# Shaping a nanobody against Rpo5, swap by swap

The target is archaeal DNA-directed RNA polymerase subunit Rpo5: MPRKFDVLEHELVPKHVLLSKEEANRLLKAMGLKKSELPWIYSTDPVARALKAKPGDVIMIIRQSPTAGESVAFRLVMRG

The starting binder is a 120-residue nanobody: EVQLVESGGGLVQPGGSLRLSCAASGFTDEVSFMHWVRQAPGKGLEWIGRILVPSYIDYAPSLKSLVTISRDNSKNTLYLQMNSLRAEDTATYYCVREVVRPGGPSTEHWGQGTTVTVSS

The predicted pose of the binder on its target:
């Protein structure tokens, strides 16, 4: 369903955000999630490396969907 | 029953700066983007930017160098700092709360708007 206003994004590529410890704690609590419940991403993954993520960090992924609008997902960084 | 109230609008000279505020009340602990959107007289809605957390702030490309969005969670207040104002920045400015839901439609709550007039 389209929004009342158009978010001007030149690309529909998902955005990856390295969260601070405080941001991760707040957002996961608000969504009723624990770090132990998150899908993993290894610290050697190219995205994790670009963000300089370390094991224990949380990466938030923001996607736009034609049917659902924007959604957020989280990944726990694991040593790999 | 989220209520959003914008303030800080008014008359300003070209080249000037202005900071708008959006006070939120009735806030829930849902994950939400806070947006700024404007509408110039006789024009359609124009998205300015959004904030989810301090590490994620996104701006319209044409406005990125002119505006700054911030959020003070202790005051439940969203801010829009605008610099180097021009006549084309004359508009009613709205804050919009977009609640993010996995797999479902988002819900939007709009403020009443605050009017900025840029004129010498």
């Amino acid at each position: 369903m389209p929004r009342k206003f158009d978010v001007l994004e030149h690309e529909l590529v998902p955005k990856h955000v390295l969260l601070s410890k405080e941001e991760a704690n707040r957002l996961l609590k608000a969504m009723g999630l624990k770090k132990s419940e998150l899908p993993w991403i290894y610290s050697t993954d190219p995205v994790a490396r670009a963000l300089k993520a370390k094991p224990g960090d949380v990466i938030m992924i923001i996607r736009q969907s034609p049917t659902a609008g924007e959604s957020v997902a989280f990944r726990l960084v694991m040593r790999g | 029953e989220v209520q959003l109230v914008e303030s800080g609008g008014g008359l300003v000279q070209p080249g000037g700066s202005l900071r708008l505020s959006c006070a939120a009340s009735g806030f829930t602990d849902e994950v939400s983007f806070m947006h700024w959107v404007r509408q110039a007289p006789g024009k359609g809605l124009e998205w300015i930017g959004r904030i989810l957390v301090p590490s994620y702030i996104d701006y319209a490309p044409s406005l990125k160098s002119l505006v700054t969005i911030s959020r003070d969670n202790s005051k439940n207040t969203l801010y829009l700092q605008m610099n180097s104002l021009r006549a084309e920045d004359t508009a009613t400015y709205y804050c919009v709360r977009e609640v993010v839901r996995p797999g479902g439609p988002s819900t939007e709550h709009w403020g009443q708007g605050t009017t900025v007039t840029v004129s010498s």

The target site includes an N-terminal loop with basic Arg3 and Lys4 beside hydrophobic Phe5, Val7 and Leu8. A helix presents Glu23, Leu27, Ala30 and Met31, while strands contribute Lys15, Val17, Met60, Ile62, Glu70 and Val72.

All structures and binding outcomes here are computed, not measured. Each trial alters the parent, meaning the best design so far. The first parent has no reliably predicted position on the target. Numbering runs sequentially along each chain and follows no antibody scheme.

## T28D

Does T28D reduce the binder's predicted affinity? No, it leaves it about as is. The swap adds a negative charge to CDR1, but binder Asp28 finds no lasting partner, and the parent stays.

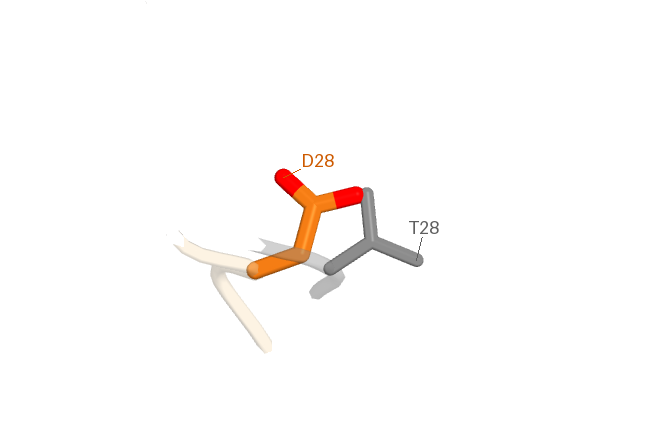
T28D, with the old side chain gray and the new one orange; target residues, blue elsewhere, are too distant to draw. Here and below, any dashes link polar atoms that lie close in one sampled model; the description keeps to bonds found in a majority of the models.

## V96F

Are the V96F variant and the parent predicted to bind about equally? Yes, about equally. With either valine or a larger aromatic ring at the base of CDR3, the binder's placement is uncertain.

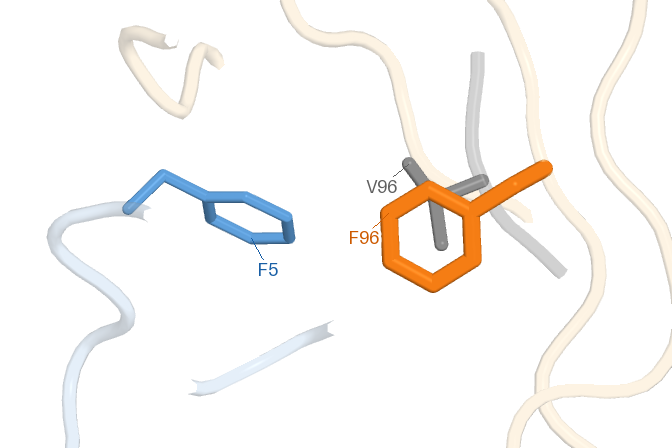
V96F with target Phe5.

## H35Y+S55V+Y56W+V100A

Is predicted binding increased, decreased or unchanged by H35Y+S55V+Y56W+V100A? It is decreased. Side chains grow in CDR1 and CDR2 and one shrinks in CDR3, but neither design docks reliably enough to show why this hurts.

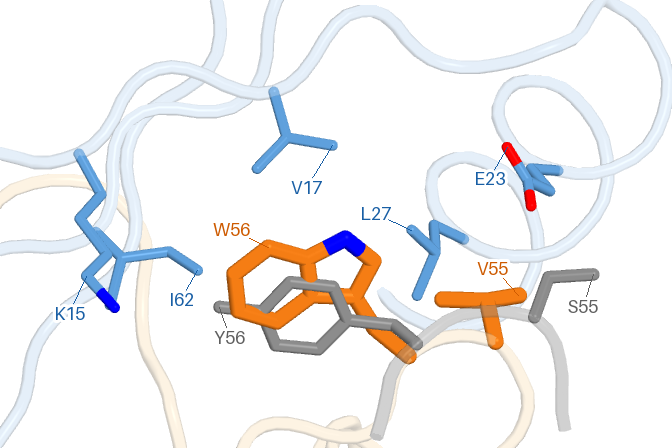
Y56W and S55V, the old binder overlaid on the new pose, with target Lys15, Val17, Glu23, Leu27 and Ile62.

## D58E+E98Q+V100F+R101G

Is it true that D58E+E98Q+V100F+R101G changes predicted binding very little? It is. Binder Gln98 hydrogen-bonds to target Glu70, and binder Phe100 rests against target Glu70, Ser71 and Val72. Binder Glu58 only grazes target His10 and Lys15, while binder Gly101 has no steady partner. Plausible contacts alone do not make a better design, and the parent stays.

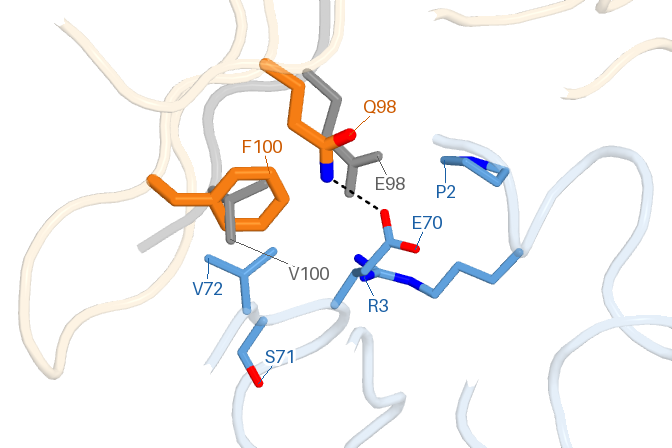
V100F and E98Q with target Pro2, Arg3, Glu70, Ser71 and Val72.

## F33L+L52K+S55N+E98Q

Does F33L+L52K+S55N+E98Q reduce the expected affinity? Yes, it reduces it. Among other changes, the binder loses an aromatic ring and trades a hydrophobic side chain for a charged one. With no dependable pose, the cause stays open.

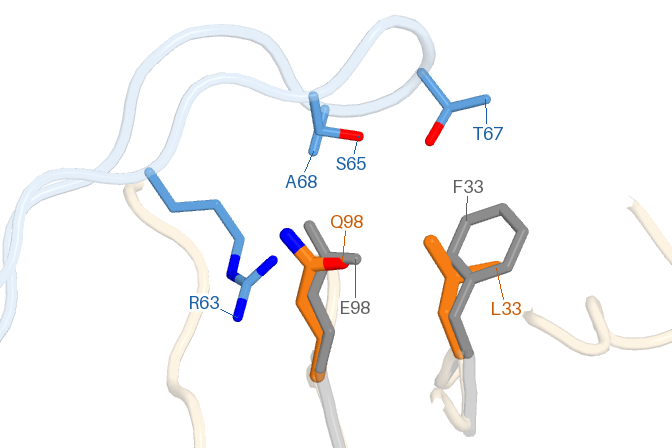
E98Q and F33L, the old binder overlaid on the new pose, with target Arg63, Ser65, Thr67 and Ala68.

## H35V+V53W+Y56F+V96W

The H35V+V53W+Y56F+V96W variant should bind about as well as the parent: true or false? False; it is predicted to bind worse. Two tryptophans add considerable bulk, but there are no trustworthy contacts to account for the loss.

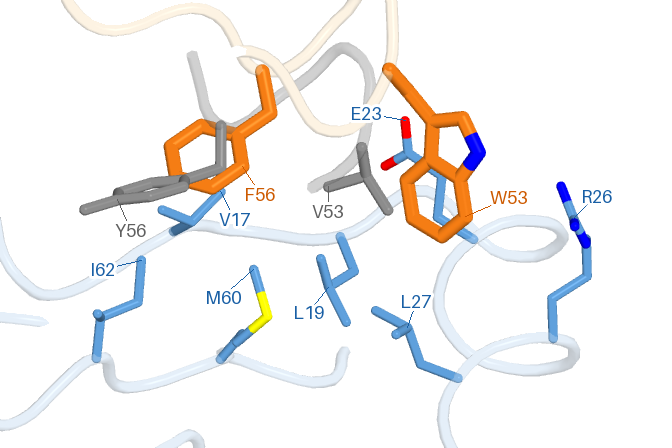
Y56F and V53W with target Val17, Glu23, Arg26, Leu27, Met60 and Ile62.

## V53L

Does V53L leave modelled binding stronger, weaker or unchanged? Essentially unchanged. This CDR2 side chain gains a carbon and stays hydrophobic, and the pose remains unresolved.

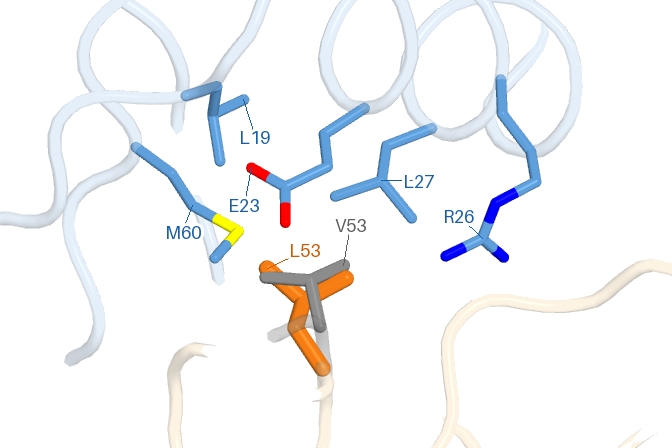
V53L with target Leu19, Glu23, Arg26, Leu27 and Met60.

## E108Y

Does E108Y make very little difference? No, predicted binding deteriorates. An acid in CDR3 becomes a neutral aromatic, though without a settled pose no particular contact can be blamed.

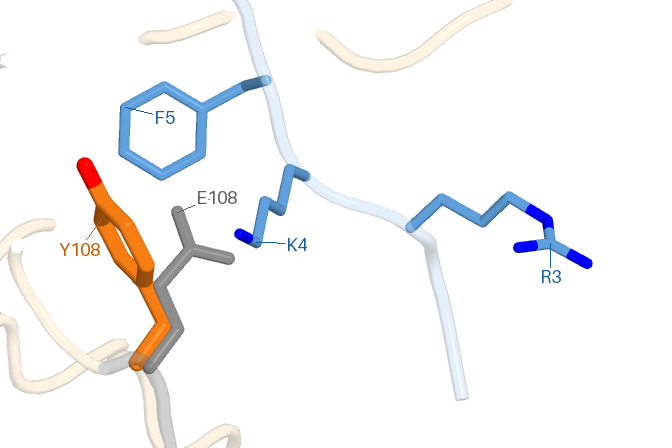
E108Y with target Arg3, Lys4 and Phe5.

## D29P+R50K+D58T+E108D

Does D29P+R50K+D58T+E108D lower the computed affinity? Yes, it does. The binder loses two acids, shortens another and exchanges one basic residue for another. Its placement is still too uncertain to explain the result.

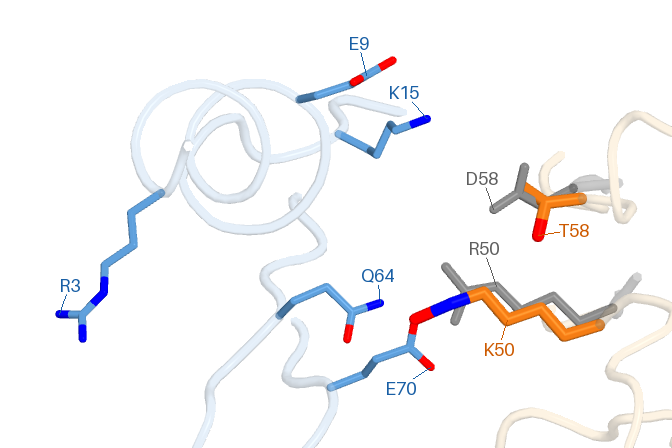
R50K and D58T with target Arg3, Glu9, Lys15, Gln64 and Glu70.

## S55G

Are the S55G variant and the parent expected to bind about equally? No, the variant is predicted to bind worse. Glycine removes a hydroxyl from CDR2 and can loosen the backbone, but no reliable contacts show whether either matters. The starting design remains the parent.

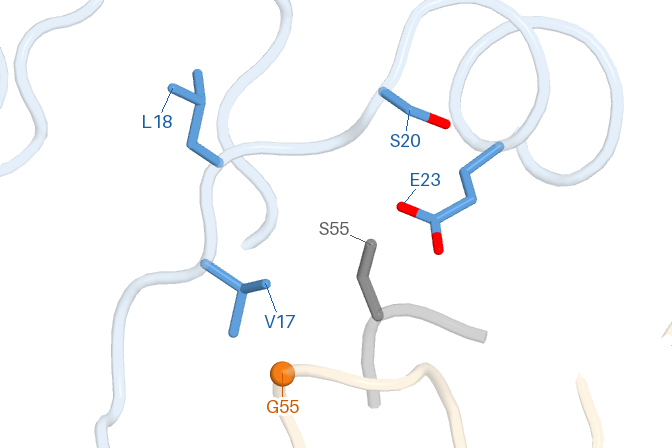
S55G with target Val17, Leu18, Ser20 and Glu23.

## T28D+V100F+P105L+S106G

Does T28D+V100F+P105L+S106G increase predicted binding, decrease it or leave it alone? It increases it greatly, and all four swaps pass into the new parent.

The binder now takes a defined pose. Its CDR3 Phe100 lies against target Leu27, Ala30, Met31 and Val72, a hydrophobic patch that a ring can plausibly cover better than valine. Binder Leu105 brushes target Met1, Glu70 and Val72, binder Gly106 skims the target's first three residues, and binder Asp28 has no steady contact.

No single swap can take the credit. T28D alone changes little, and V100F also appears in an earlier combination that brings no gain.

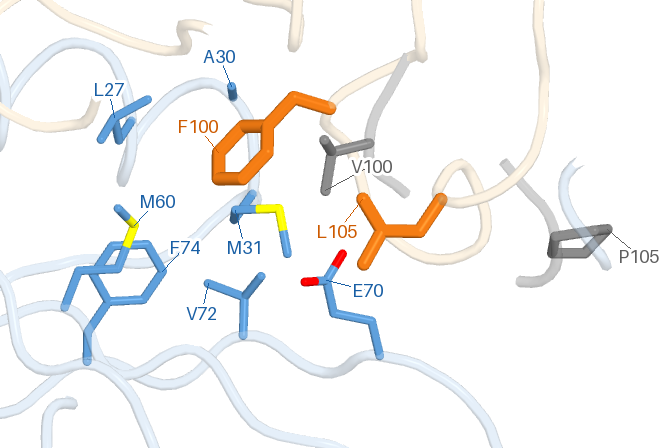
V100F and P105L, the old binder overlaid on the new pose, with target Leu27, Ala30, Met31, Glu70 and Val72.

## P54N+Y56D+D58T+L105V

Is it true that P54N+Y56D+D58T+L105V hardly alters predicted binding? No, it deteriorates sharply. In the parent, CDR2 Tyr56 covers target Lys15, Val17, Met60 and Ile62, and binder Asp58 forms a salt bridge with that lysine. Their replacements keep only glancing contacts.

The pose shifts, bringing binder Asn54 onto target Val17 and binder Val105 onto target Ala68, while binder Leu52 leaves target Leu27 and Met60. An acid facing a hydrophobic surface and a lost charge pair are both likely costs, though neither is isolated.

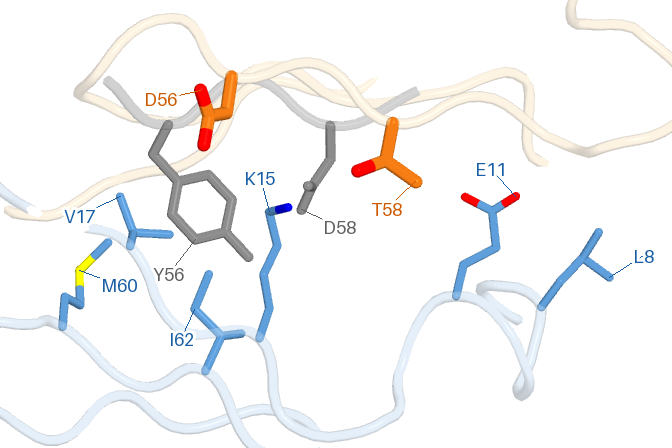
Y56D and D58T with target Leu8, Lys15, Val17, Met60 and Ile62.

## S55G+Y56I+E98I+E108D

Does S55G+Y56I+E98I+E108D reduce predicted affinity? Yes, greatly, and the defined pose disappears. In the parent, binder Ser55 hydrogen-bonds to target Glu23, and binder Glu98 pairs with target Arg3. Binder Glu108 lies along target Arg3, Lys4 and Phe5, hydrogen-bonding to the lysine's backbone. Altering these along with the binder's Tyr56 ring probably weakens several anchors at once.

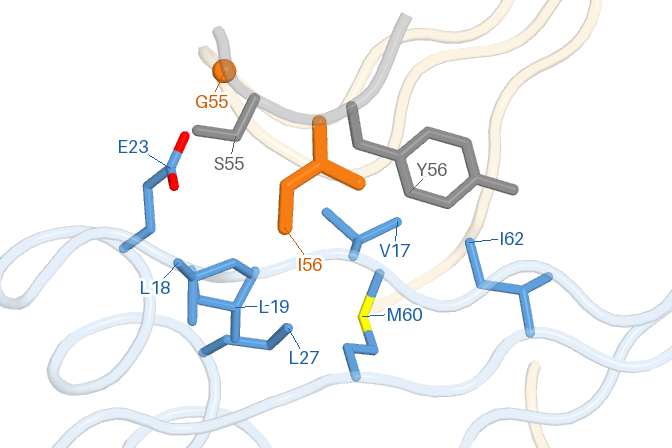
Y56I and S55G with target Val17, Glu23, Leu27, Met60 and Ile62.

## E98T

The E98T variant should bind about as well as the parent: true or false? False; it is predicted to bind far worse. The binder's CDR3 Glu98 lies against target Arg3 and forms a salt bridge with it, whereas short, neutral threonine holds no steady contact. Binder Phe100 also loses target Ala30. This lone swap suggests that reaching target Arg3 is worth more than relieving any repulsion from nearby target Glu70.

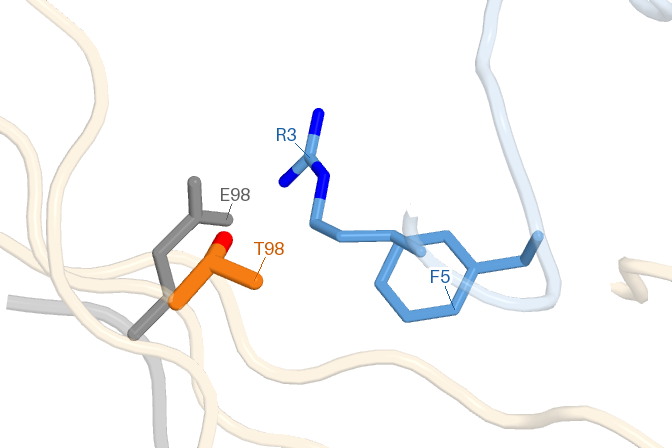
E98T with target Arg3 and Phe5.

## R50L

Is computed binding increased, decreased or unchanged by R50L? It is decreased. The binder's CDR2 Arg50 touches target Val7 and forms a salt bridge with target Glu70, which leucine only grazes. Binder Trp47 also loses target Asp6 and Leu8. The arginine's contacts appear to outweigh its closeness to the positive charge of target Arg3.

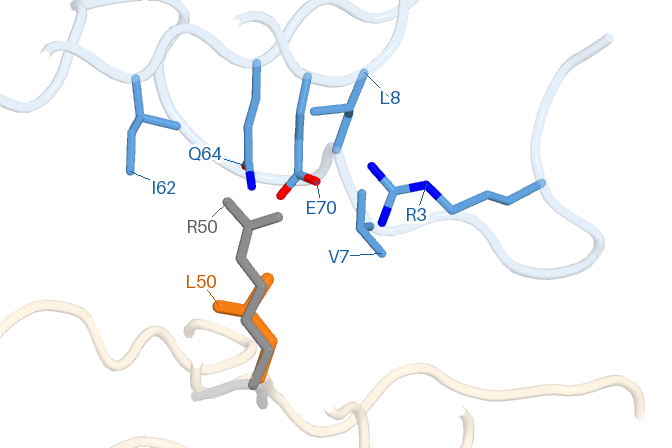
R50L with target Arg3, Val7, Leu8 and Glu70.

## D58E

Does D58E leave predicted binding much as it is? No, it improves it, and this variant becomes the parent. The binder's CDR2 Glu58 keeps the salt bridge to target Lys15 and now also nestles against that lysine and target Leu8. The extra methylene seems to add packing without sacrificing charge, even though binder Trp47 loses target Asp6 and binder Tyr56 loses target Lys15.

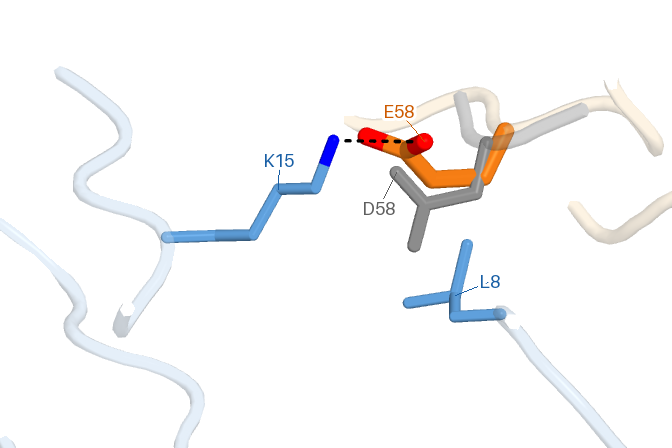
D58E with target Leu8 and Lys15.

## E98T+R101G+G103N+E108Y

Does E98T+R101G+G103N+E108Y lower the expected affinity? Yes, by a wide margin. The pose shifts, and binder Thr98 hydrogen-bonds to target Glu70 in place of the salt bridge to target Arg3. Binder Tyr108 still meets target Phe5 but gives up target Arg3 and the Lys4 backbone. Binder positions 101 and 103 make little or no contact before or after, so the two lost acids are the likelier cause.

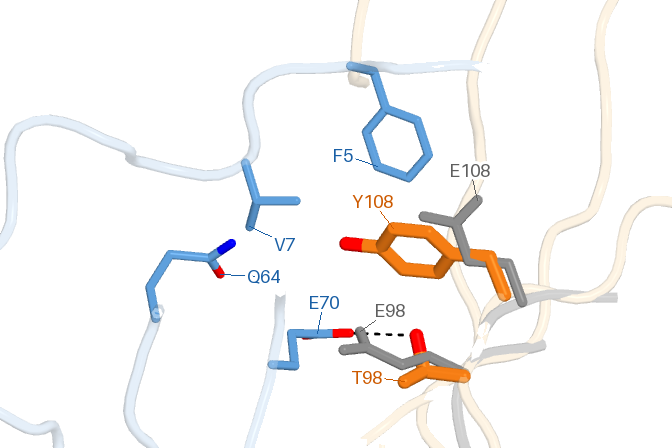
E108Y and E98T, the old binder overlaid on the new pose, with target Phe5, Val7, Gln64 and Glu70.

## G106K

Are the G106K variant and the parent predicted to bind about equally? No, the variant fares far worse. The binder's CDR3 Gly106 only skims target Met1, Pro2 and Arg3, and lysine instead brushes target Glu70. The larger changes lie elsewhere: binder Glu108 loses target Arg3 and the Lys4 backbone, and binder Phe100 loses target Ala30. Glycine's small size or flexibility may let the loop seat these neighbours.

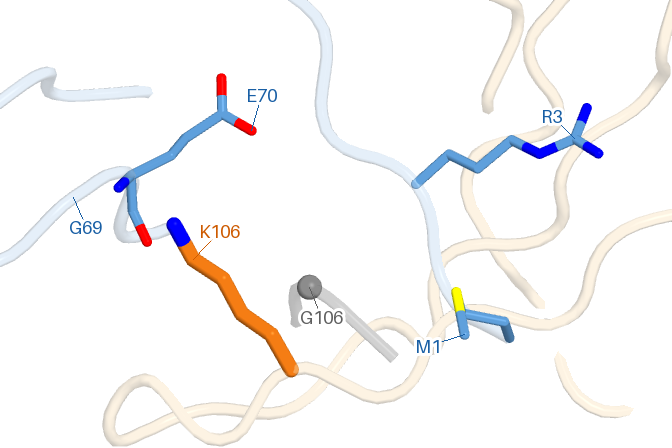
G106K with target Met1, Arg3, Gly69 and Glu70.

## E58D+E98T+R101G+E108Y

Does E58D+E98T+R101G+E108Y leave modelled binding stronger, weaker or unchanged? Much weaker. Binder Asp58 keeps its salt bridge to target Lys15 but loses the added packing, and binder Gly101 merely grazes target Met31, as arginine does. In a shifted pose, binder Thr98 and Tyr108 both meet target Glu70 and let go of target Arg3. Once more, the new contacts seem a poor trade for the grip on the target's N-terminal loop.

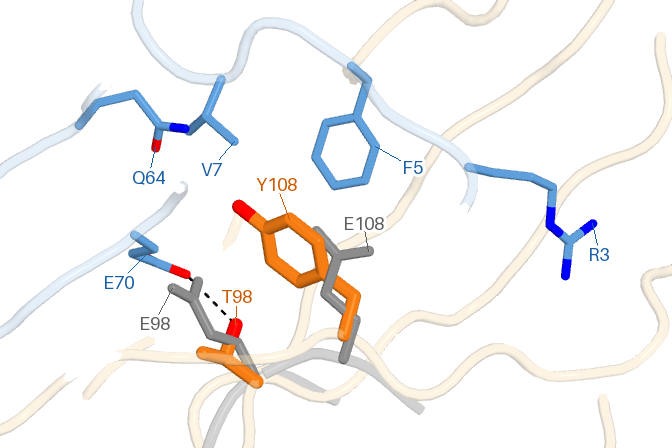
E108Y and E98T, the old binder overlaid on the new pose, with target Arg3, Phe5, Val7, Gln64 and Glu70.

## The resulting design and what Rpo5 asks of a binder

The best design overall carries T28D+D58E+V100F+P105L+S106G and is predicted to bind far better than the start, with a confidently modelled interface: EVQLVESGGGLVQPGGSLRLSCAASGFDDEVSFMHWVRQAPGKGLEWIGRILVPSYIEYAPSLKSLVTISRDNSKNTLYLQMNSLRAEDTATYYCVREVFRPGGLGTEHWGQGTTVTVSS

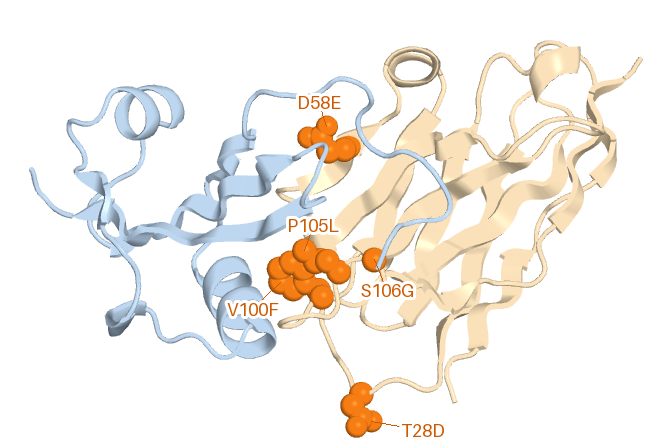
The whole final complex, target pale blue and binder pale orange, with side chains that differ from the start as orange spheres.

The predictions favor long, charged side chains facing opposite charges: binder Glu98 for target Arg3, binder Arg50 for target Glu70, and binder Glu58 for target Lys15. Each is supported by a single swap. They also favor keeping binder Glu108 and Ser55, which hydrogen-bond to the target's Lys4 backbone and Glu23, respectively.

For the hydrophobic surfaces, the favored design uses aromatic rings, although the evidence comes from combined swaps. Binder Phe100 covers target Leu27, Ala30, Met31 and Val72, and binder Tyr56 covers target Val17, Met60 and Ile62. Binder Val31, Leu52 and Val53 gather around target Leu27, while binder His35, Val37, Trp47, Val96 and Trp110 surround target Phe5.

Finally, the predictions favor glycine over lysine at binder position 106, despite its faint contacts. They argue against giving up a salt bridge just to escape a nearby like charge, and against swaps that loosen the binder's hold on target Arg3 and Lys4.